Mutations in a nanobody designed against a DUF3883 domain-containing protein

The target is a DUF3883 domain-containing protein with the sequence: MIESKAIEFVAKYYQNLGYSVIDRQKDNVGYDLLVENSIEKLHIEVKGTSGPDRRFFLSRNERRKSEEIPEWRLALVSSALSKPRMKIYTASEMERAFSFDAKCWECTENNQDTSL

The starting nanobody, numbered sequentially rather than by an antibody scheme, is: QVQLVESGGGLVQPRGSLRLSCAASGFTSGIKRLSWYRQAPGKEREMVSTILIEVDSTNYSDSVKGRFTISRDNAKNTVYLHMNSLKPEDTAVYYCNAILDDDNPWGQGTQVTVSS

Predicted complex (target, then binder):
């Protein structure tokens, strides 16, 4: 809900400013939107929050893509359900602006039983 | 209801510098994008640089990247194009363009000539 509203906000923002926008969410490519005009082509990862706090979760794939693709950008949409505001970061700007903490564990059973 | 006036063009030697200005008047608080375009004789107008006001994001065509810088002075409602390491290929009329919700005005242009 928050993320879909944030993505709609970012897509509409760029469309209204003369960019073409392609939704890449279902392609599992590590970013949400491909945004392009005559001088730039950007891979936008969108994160949304309900409040003004600039805090988000980043998947392993998303972080890896930020490291591999110079045209990768983070679009952070705060207050996404009320009065949305957006900030755009390059990967290096993101690395300087945020503290990264591991907050979860992926737990996999040894010798998984696929019969369930 | 936004008017744009370019200035700062002129004749310059190769490897020289110029600063172009685009002064905006009218309902300038609604401007969402300001861009510099150029048109050389016999060629189509091309985007050179753009700034997205709300997110303070700048970008440049490959032909000027590293040599030109777009900046703005909010107090004067003015956007600049700082042009360094100028080449004869940069000779063109330079135009300022803005996008608002319901208007897409252009300036009259300013001539830049880089002697060969």
């Amino acid at each position: 809900m928050i993320e879909s509203k944030a993505i709609e906000f970012v897509a509409k923002y760029y469309q209204n400013l003369g960019y073409s926008v392609i939704d890449r969410q279902k392609d599992n490519v590590g970013y949400d939107l491909l945004v392009e005009n005559s001088i730039e082509k950007l891979h936008i990862e969108v994160k949304g929050t309900s409040g003004p706090d600039r805090r988000f979760f980043l998947s392993r794939n998303e972080r890896r893509k930020s490291e591999e693709i110079p045209e990768w950008r983070l679009a952070l949409v705060s207050s996404a359900l009320s009065k949305p505001r957006m900030k755009i970061y390059t990967a290096s700007e993101m690395e300087r602006a945020f503290s990264f903490d591991a907050k979860c564990w992926e737990c996999t059973e040894n010798n998984q039983d696929t019969s369930l | 209801q936004v008017q744009l006036v370019e200035s700062g063009g002129g004749l310059v030697q190769p490897r020289g510098s110029l600063r172009l200005s685009c002064a905006a008047s009218g309902f300038t608080s609604g401007i969402k994008r300001l861009s510099w375009y150029r048109q050389a004789p016999g060629k189509e107008r091309e985007m050179v640089s753009t700034i997205l006001i709300e997110v303070d994001s700048t970008n440049y065509s490959d032909s000027v990247k590293g040599r030109f810088t777009i900046s703005r002075d909010n107090a004067k409602n003015t956007v600049y194009l700082h042009m360094n390491s100028l080449k004869p290929e940069d000779t063109a009329v330079y135009y300022c363009n803005a996008i608002l919700d319901d208007d897409n005005p252009w300036g009259q242009g300013t001539q830049v000539t880089v002697s060969s």

All structures and binding changes described here are computed predictions, not experimental observations.

1. The S29D/V55P/D56G variant's predicted engagement with the target fades sharply. Binder Ser29 and Asp56 have no persistent contacts, whereas Val55, in CDR2, rests against target Tyr13 and Ile88. The variant has no reliable bound position, perhaps because a rigid proline beside a flexible glycine reshapes the loop.

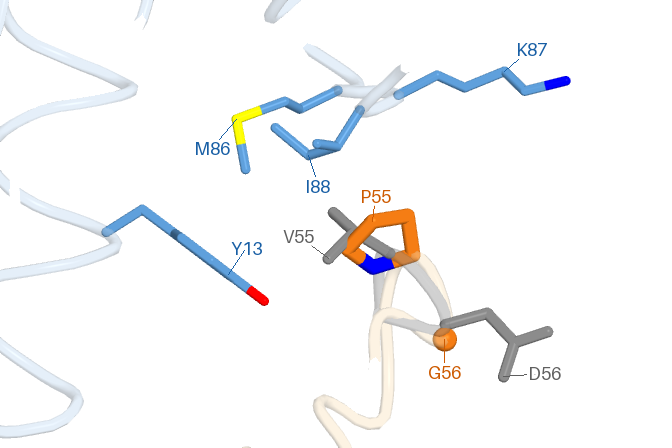
V55P/D56G overlaid on the earlier pose near target Tyr13 and Ile88, with old side chains gray, new ones orange and target residues blue. Only one of the repeated predictions is pictured each time, with dashes for its possible hydrogen bonds; the text follows the consensus of the predictions, so the two can differ.

2. With R33F/V55I/I99Q, predicted binding gets much worse. Binder Arg33 hydrogen-bonds to the backbone of target Leu17, a residue that binder Ile99 also packs against. Phenylalanine cannot supply that bond and glutamine is polar, which may explain why no dependable complex emerges.

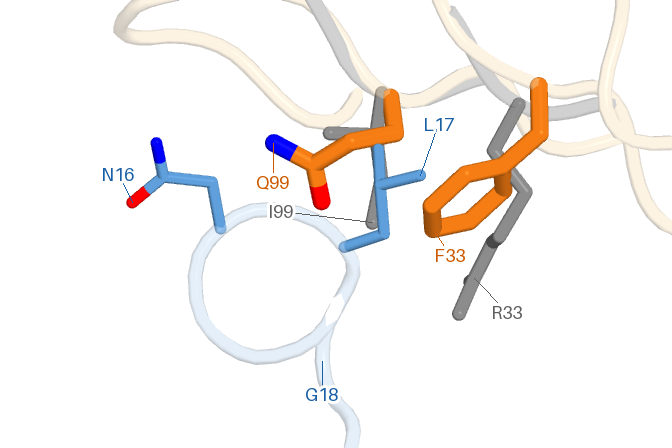
R33F/I99Q overlaid on the earlier pose near target Asn16, Leu17 and Gly18.

3. If the binder undergoes E54M/V55I, its complex is expected to form more readily. Binder Glu54 only grazes target Tyr13, but Met54 lies against both Tyr13 and Met86, while Ile55 keeps valine's partners. A flexible, nonpolar side chain plausibly suits this patch better than a carboxylate, although neither mutation is tested alone. This variant becomes the current lead.

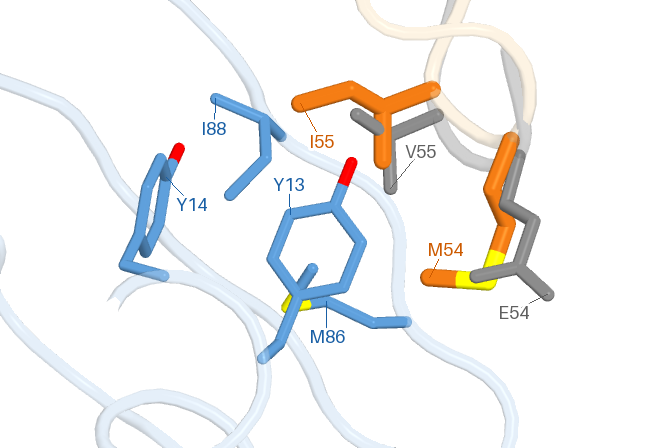
E54M/V55I beside target Tyr13, Met86 and Ile88.

4. Here R33K/N59T greatly lowers predicted binding. In the current lead, Arg33 and Asn59 hydrogen-bond to target Leu17 and Glu40, respectively. Both replacements could still donate such bonds, and the variant cannot be placed reliably, so the contacts leave this loss unexplained.

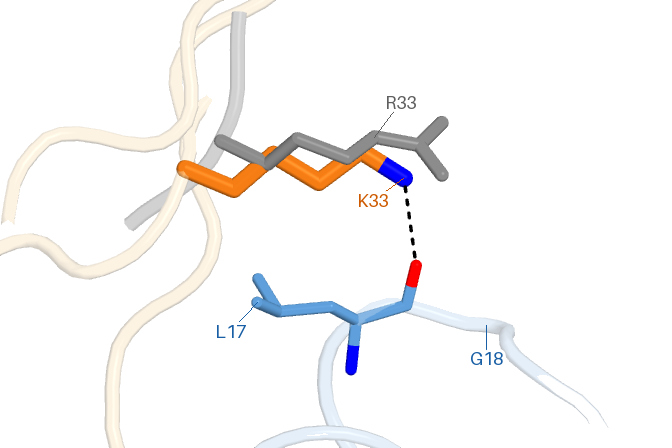
R33K beside target Leu17 and Gly18.

5. Introducing R33G/I55P/I99V brings a steep decline in predicted binding. Glycine removes the side chain that bonds to target Leu17, valine offers that residue less surface, and proline constrains CDR2. Any of these could account for the lack of a settled complex.

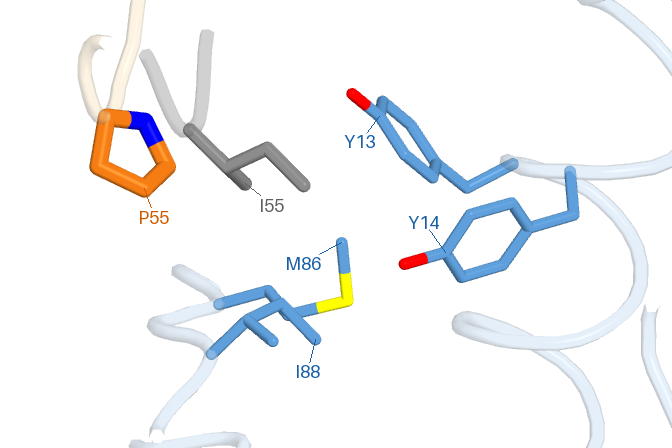
I55P overlaid on the earlier pose near target Tyr13 and Ile88.

6. Modelled binding with I55Y/I99A worsens greatly. No trustworthy arrangement is found. Tyrosine may crowd the space that binder Ile55 fills against target Tyr13 and Ile88, and alanine may fall short of target Leu17.

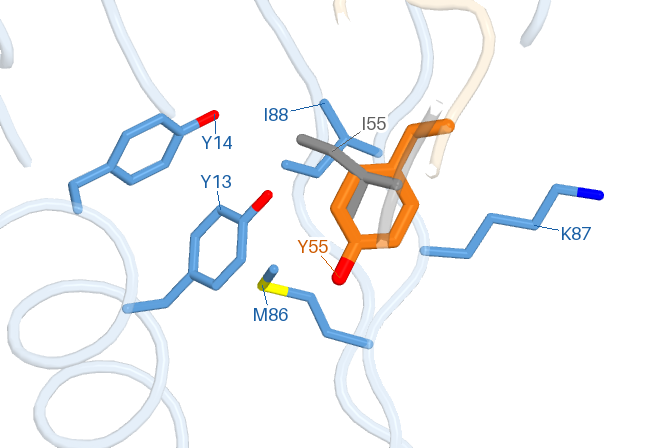
I55Y beside target Tyr13, Met86 and Ile88.

7. The R33K/T50N/N59T variant's predicted engagement with the target intensifies. Binder Thr50 leans on target Ile39, whereas Asn50 hydrogen-bonds to target Tyr19 and Asn37. Binder Lys33 keeps the backbone bond to target Leu17 and adds packing there, although binder Leu52 loses its Leu17 contact. Binder Thr59 preserves the bond and packing with target Glu40 and also reaches Ile39. Only T50N separates this variant from step 4, so it makes the difference in this background, probably because its amide can engage two polar partners. All three mutations join the current lead.

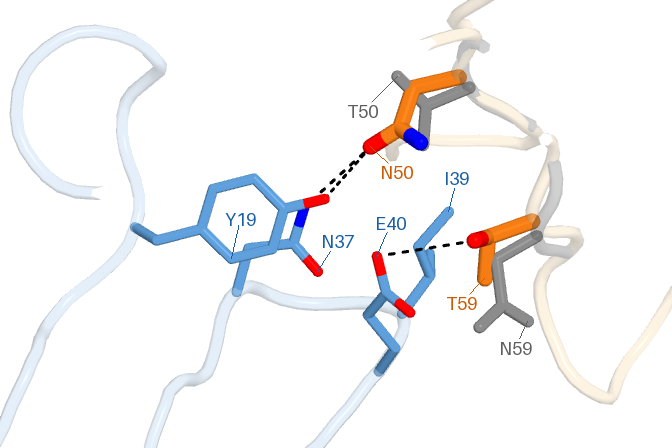
T50N/N59T beside target Tyr19, Asn37, Ile39 and Glu40.

8. With K32M/I55S/I99N, computed binding gets much worse. Binder Lys32 only brushes target Leu17, but both isoleucines provide nonpolar packing. Smaller or more polar replacements probably cover those surfaces poorly, and no convincing complex results.

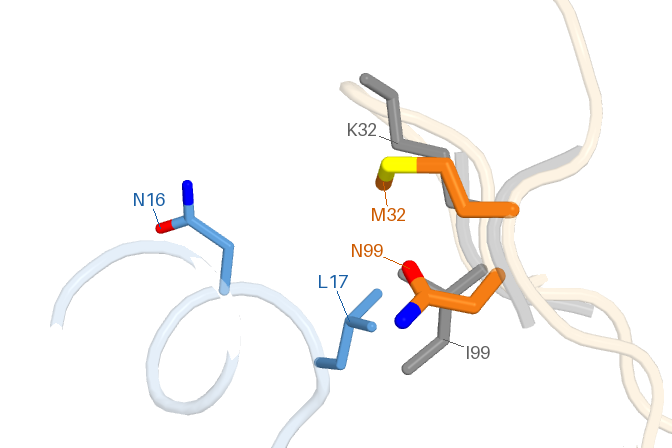
K32M/I99N overlaid on the earlier pose near target Asn16 and Leu17.

9. If the binder undergoes K32P/N50F/I55F, its complex is expected to form far less readily. The new geometry is uncertain, but phenylalanine cannot reproduce the bonds from binder Asn50 to target Tyr19 and Asn37. Proline in CDR1 and a ring at position 55 may add strain.

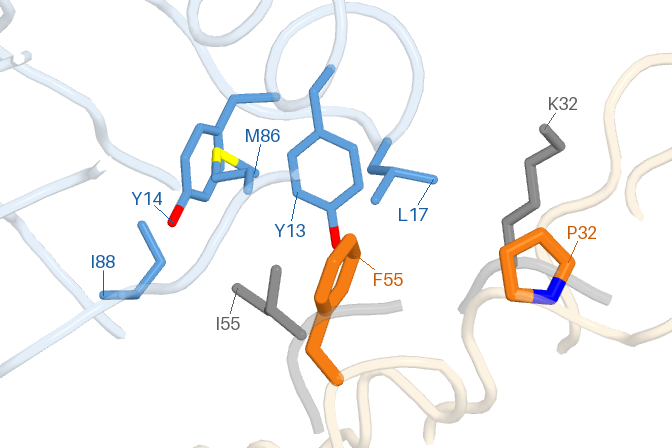
K32P/I55F overlaid on the earlier pose near target Tyr13, Leu17 and Ile88.

10. Here K33S/N50D sharply lowers predicted binding. The variant finds no clear placement. Serine is probably too short to reach target Leu17, while aspartate loses the hydrogen-bond donor of binder Asn50 and may be repelled by target Glu40.

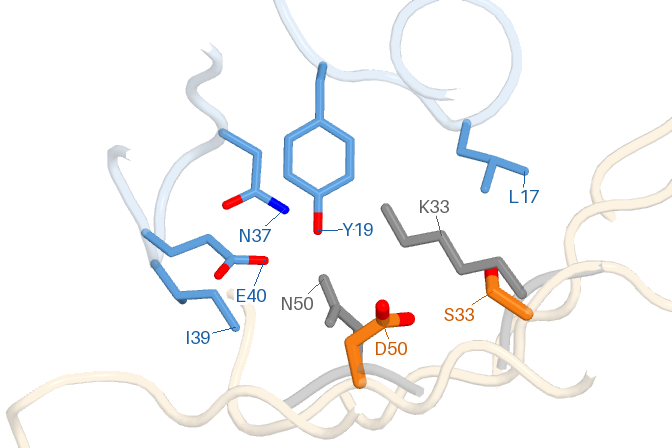
K33S/N50D overlaid on the earlier pose near target Leu17, Tyr19, Asn37 and Glu40.

11. Introducing M54E/I55V/I99V brings a large decline in predicted binding. Both valines retain their partners, but binder Glu54 only skims target Tyr13 and no longer meets Met86. Elsewhere, binder Asn50 loses its bond to target Tyr19, and binder Leu52 trades target Tyr14 for Leu17. Reduced nonpolar bulk appears to shift the wider interface, though no single mutation can be blamed.

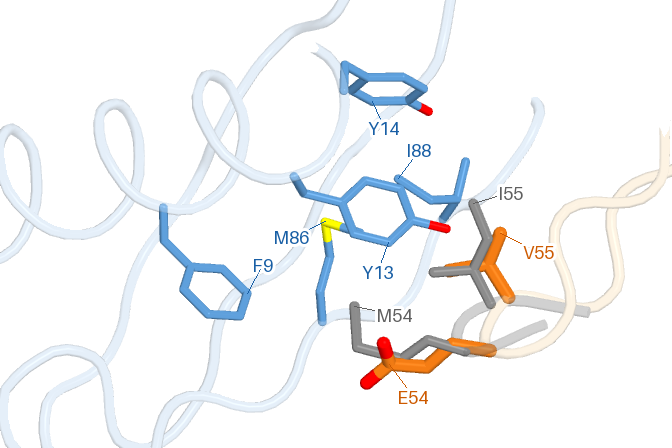
M54E/I55V beside target Tyr13, Tyr14, Met86 and Ile88.

12. Modelled binding with K33A/L52F/T59V worsens severely. Alanine and valine cannot make the side-chain hydrogen bonds to target Leu17 and Glu40, and phenylalanine may overfill the site of binder Leu52 against target Tyr14 and Tyr19. The bound position is left unresolved.

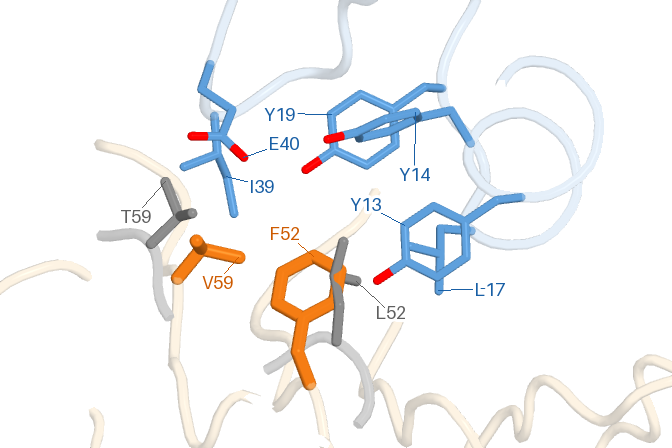
L52F/T59V beside target Tyr14, Tyr19, Ile39 and Glu40.

13. The L52E/I99N variant's predicted engagement with the target fades sharply. Binder Leu52 and Ile99 cover target Tyr14, Tyr19 and Leu17. Burying a charge and an amide there would probably be costly, consistent with the absence of a credible complex.

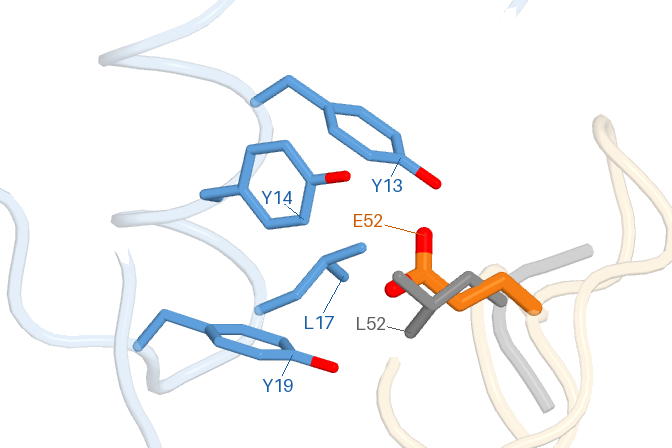
L52E overlaid on the earlier pose near target Tyr14, Leu17 and Tyr19.

14. With N50T/I55V/T59N, computed binding gets much worse. All three positions revert to their starting residues, and the variant cannot be placed with confidence. As in step 4, binder Lys33 is paired with Thr50, suggesting that it may depend on the Asn50 bonds, although the other reversions could contribute.

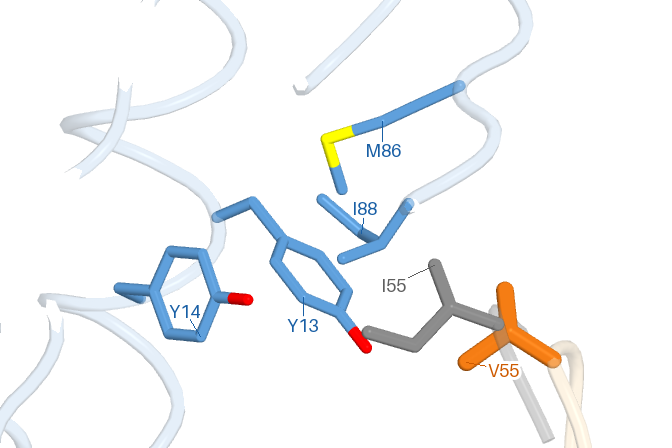
I55V overlaid on the earlier pose near target Tyr13 and Ile88.

15. If the binder undergoes L52F/I55V, its complex is expected to form far less readily. No reliable contacts can be assigned. Binder Val55 still reaches target Tyr13 and Ile88 in step 11, so a poorly fitting ring at position 52 is a plausible cause, though not an isolated one.

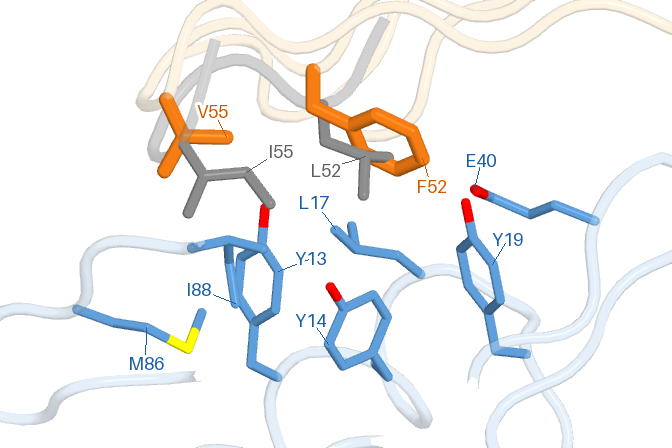
L52F/I55V overlaid on the earlier pose near target Tyr13, Tyr14, Tyr19 and Ile88.

16. Here L52V/I55V greatly lowers predicted binding. The complex is again ill-defined, and binder Val52 may be too short to span target Tyr14 and Tyr19. Together with step 15, this suggests a preference for leucine's size, but the shared I55V could contribute to both losses.

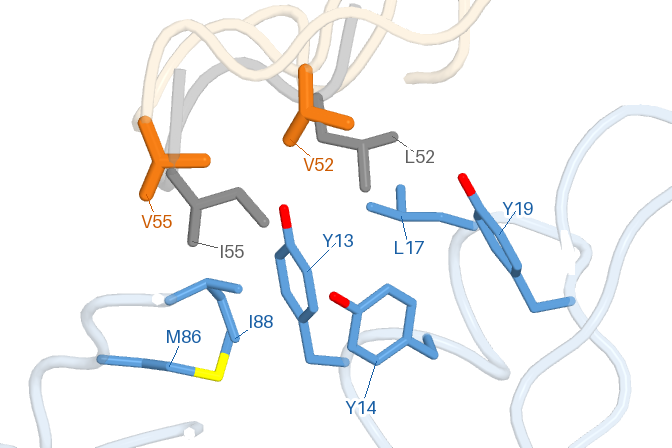
L52V/I55V overlaid on the earlier pose near target Tyr13, Tyr14, Tyr19 and Ile88.

17. Introducing L52Y/I55Y/I99M brings a steep decline in predicted binding. Two aliphatic CDR2 residues that nestle against target tyrosines become bulky rings, while the CDR3 partner of target Leu17 loses its branching. Crowding may explain why no clear bound arrangement appears.

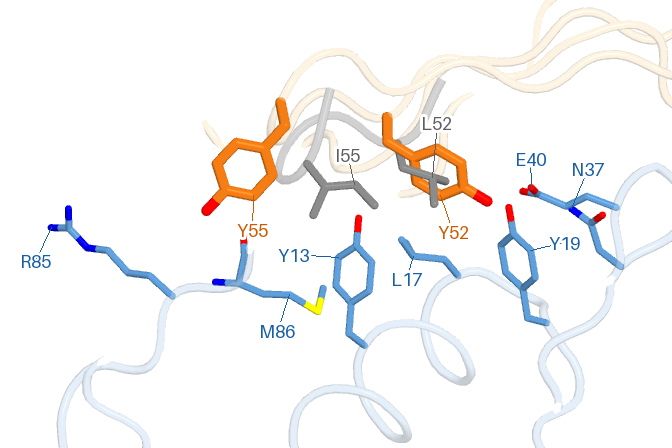
L52Y/I55Y overlaid on the earlier pose near target Tyr13, Tyr19 and Met86.

18. Modelled binding with N50L/I55N worsens greatly. Leucine cannot hydrogen-bond to target Tyr19 and Asn37, and asparagine brings polarity to the packing against target Tyr13 and Ile88. The variant lacks a dependable placement, plausibly because the chemistry is mismatched at both sites.

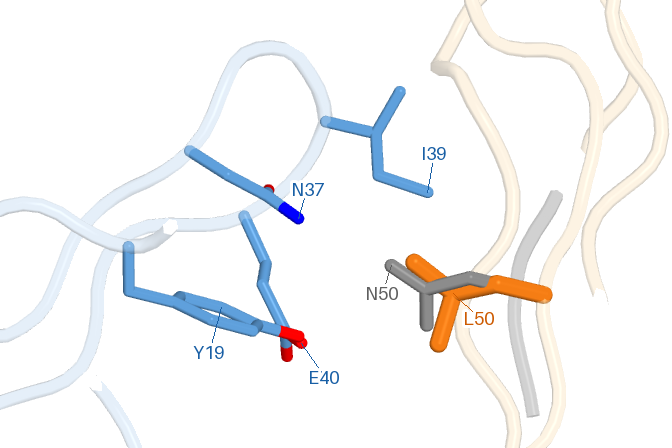
N50L overlaid on the earlier pose near target Tyr19 and Asn37.

The best design comes from step 7 and carries R33K/T50N/E54M/V55I/N59T. It is predicted to bind far better than the starting nanobody, with moderate confidence in its modelled interface.

Its sequence is: QVQLVESGGGLVQPRGSLRLSCAASGFTSGIKKLSWYRQAPGKEREMVSNILIMIDSTTYSDSVKGRFTISRDNAKNTVYLHMNSLKPEDTAVYYCNAILDDDNPWGQGTQVTVSS

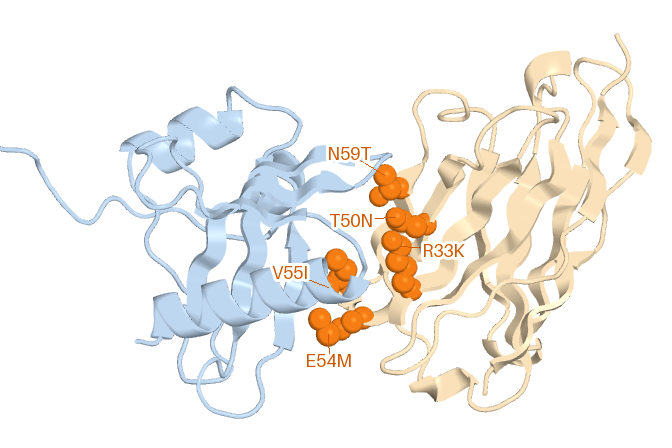
The final complex, with the target pale blue, the binder pale orange and side chains differing from the start as orange spheres.

The predictions favor a binder that covers the target's helix and neighboring residues with medium-sized nonpolar side chains. Binder Leu52 meets target Tyr14 and Tyr19, Met54 meets target Tyr13 and Met86, Ile55 meets target Tyr13 and Ile88, and Ile99 meets target Leu17. Framework Met47 and Ser61 rest on target Ile39 but are never varied.

Beside this packing, the predictions favor specific hydrogen bonds. The best supported choice is an amide at binder position 50, facing target Tyr19 and Asn37. With it in place, a long donor at position 33 suits the backbone of target Leu17, and a small polar residue at position 59 suits target Glu40.

The disfavored variants carry aromatic rings or polar groups at binder positions 52 and 55, proline at 55, glutamate at 54, smaller or polar residues at 99, or side chains unable to maintain the bonds from 33, 50 and 59. Because these mutations occur in combination, each individual caution remains an inference.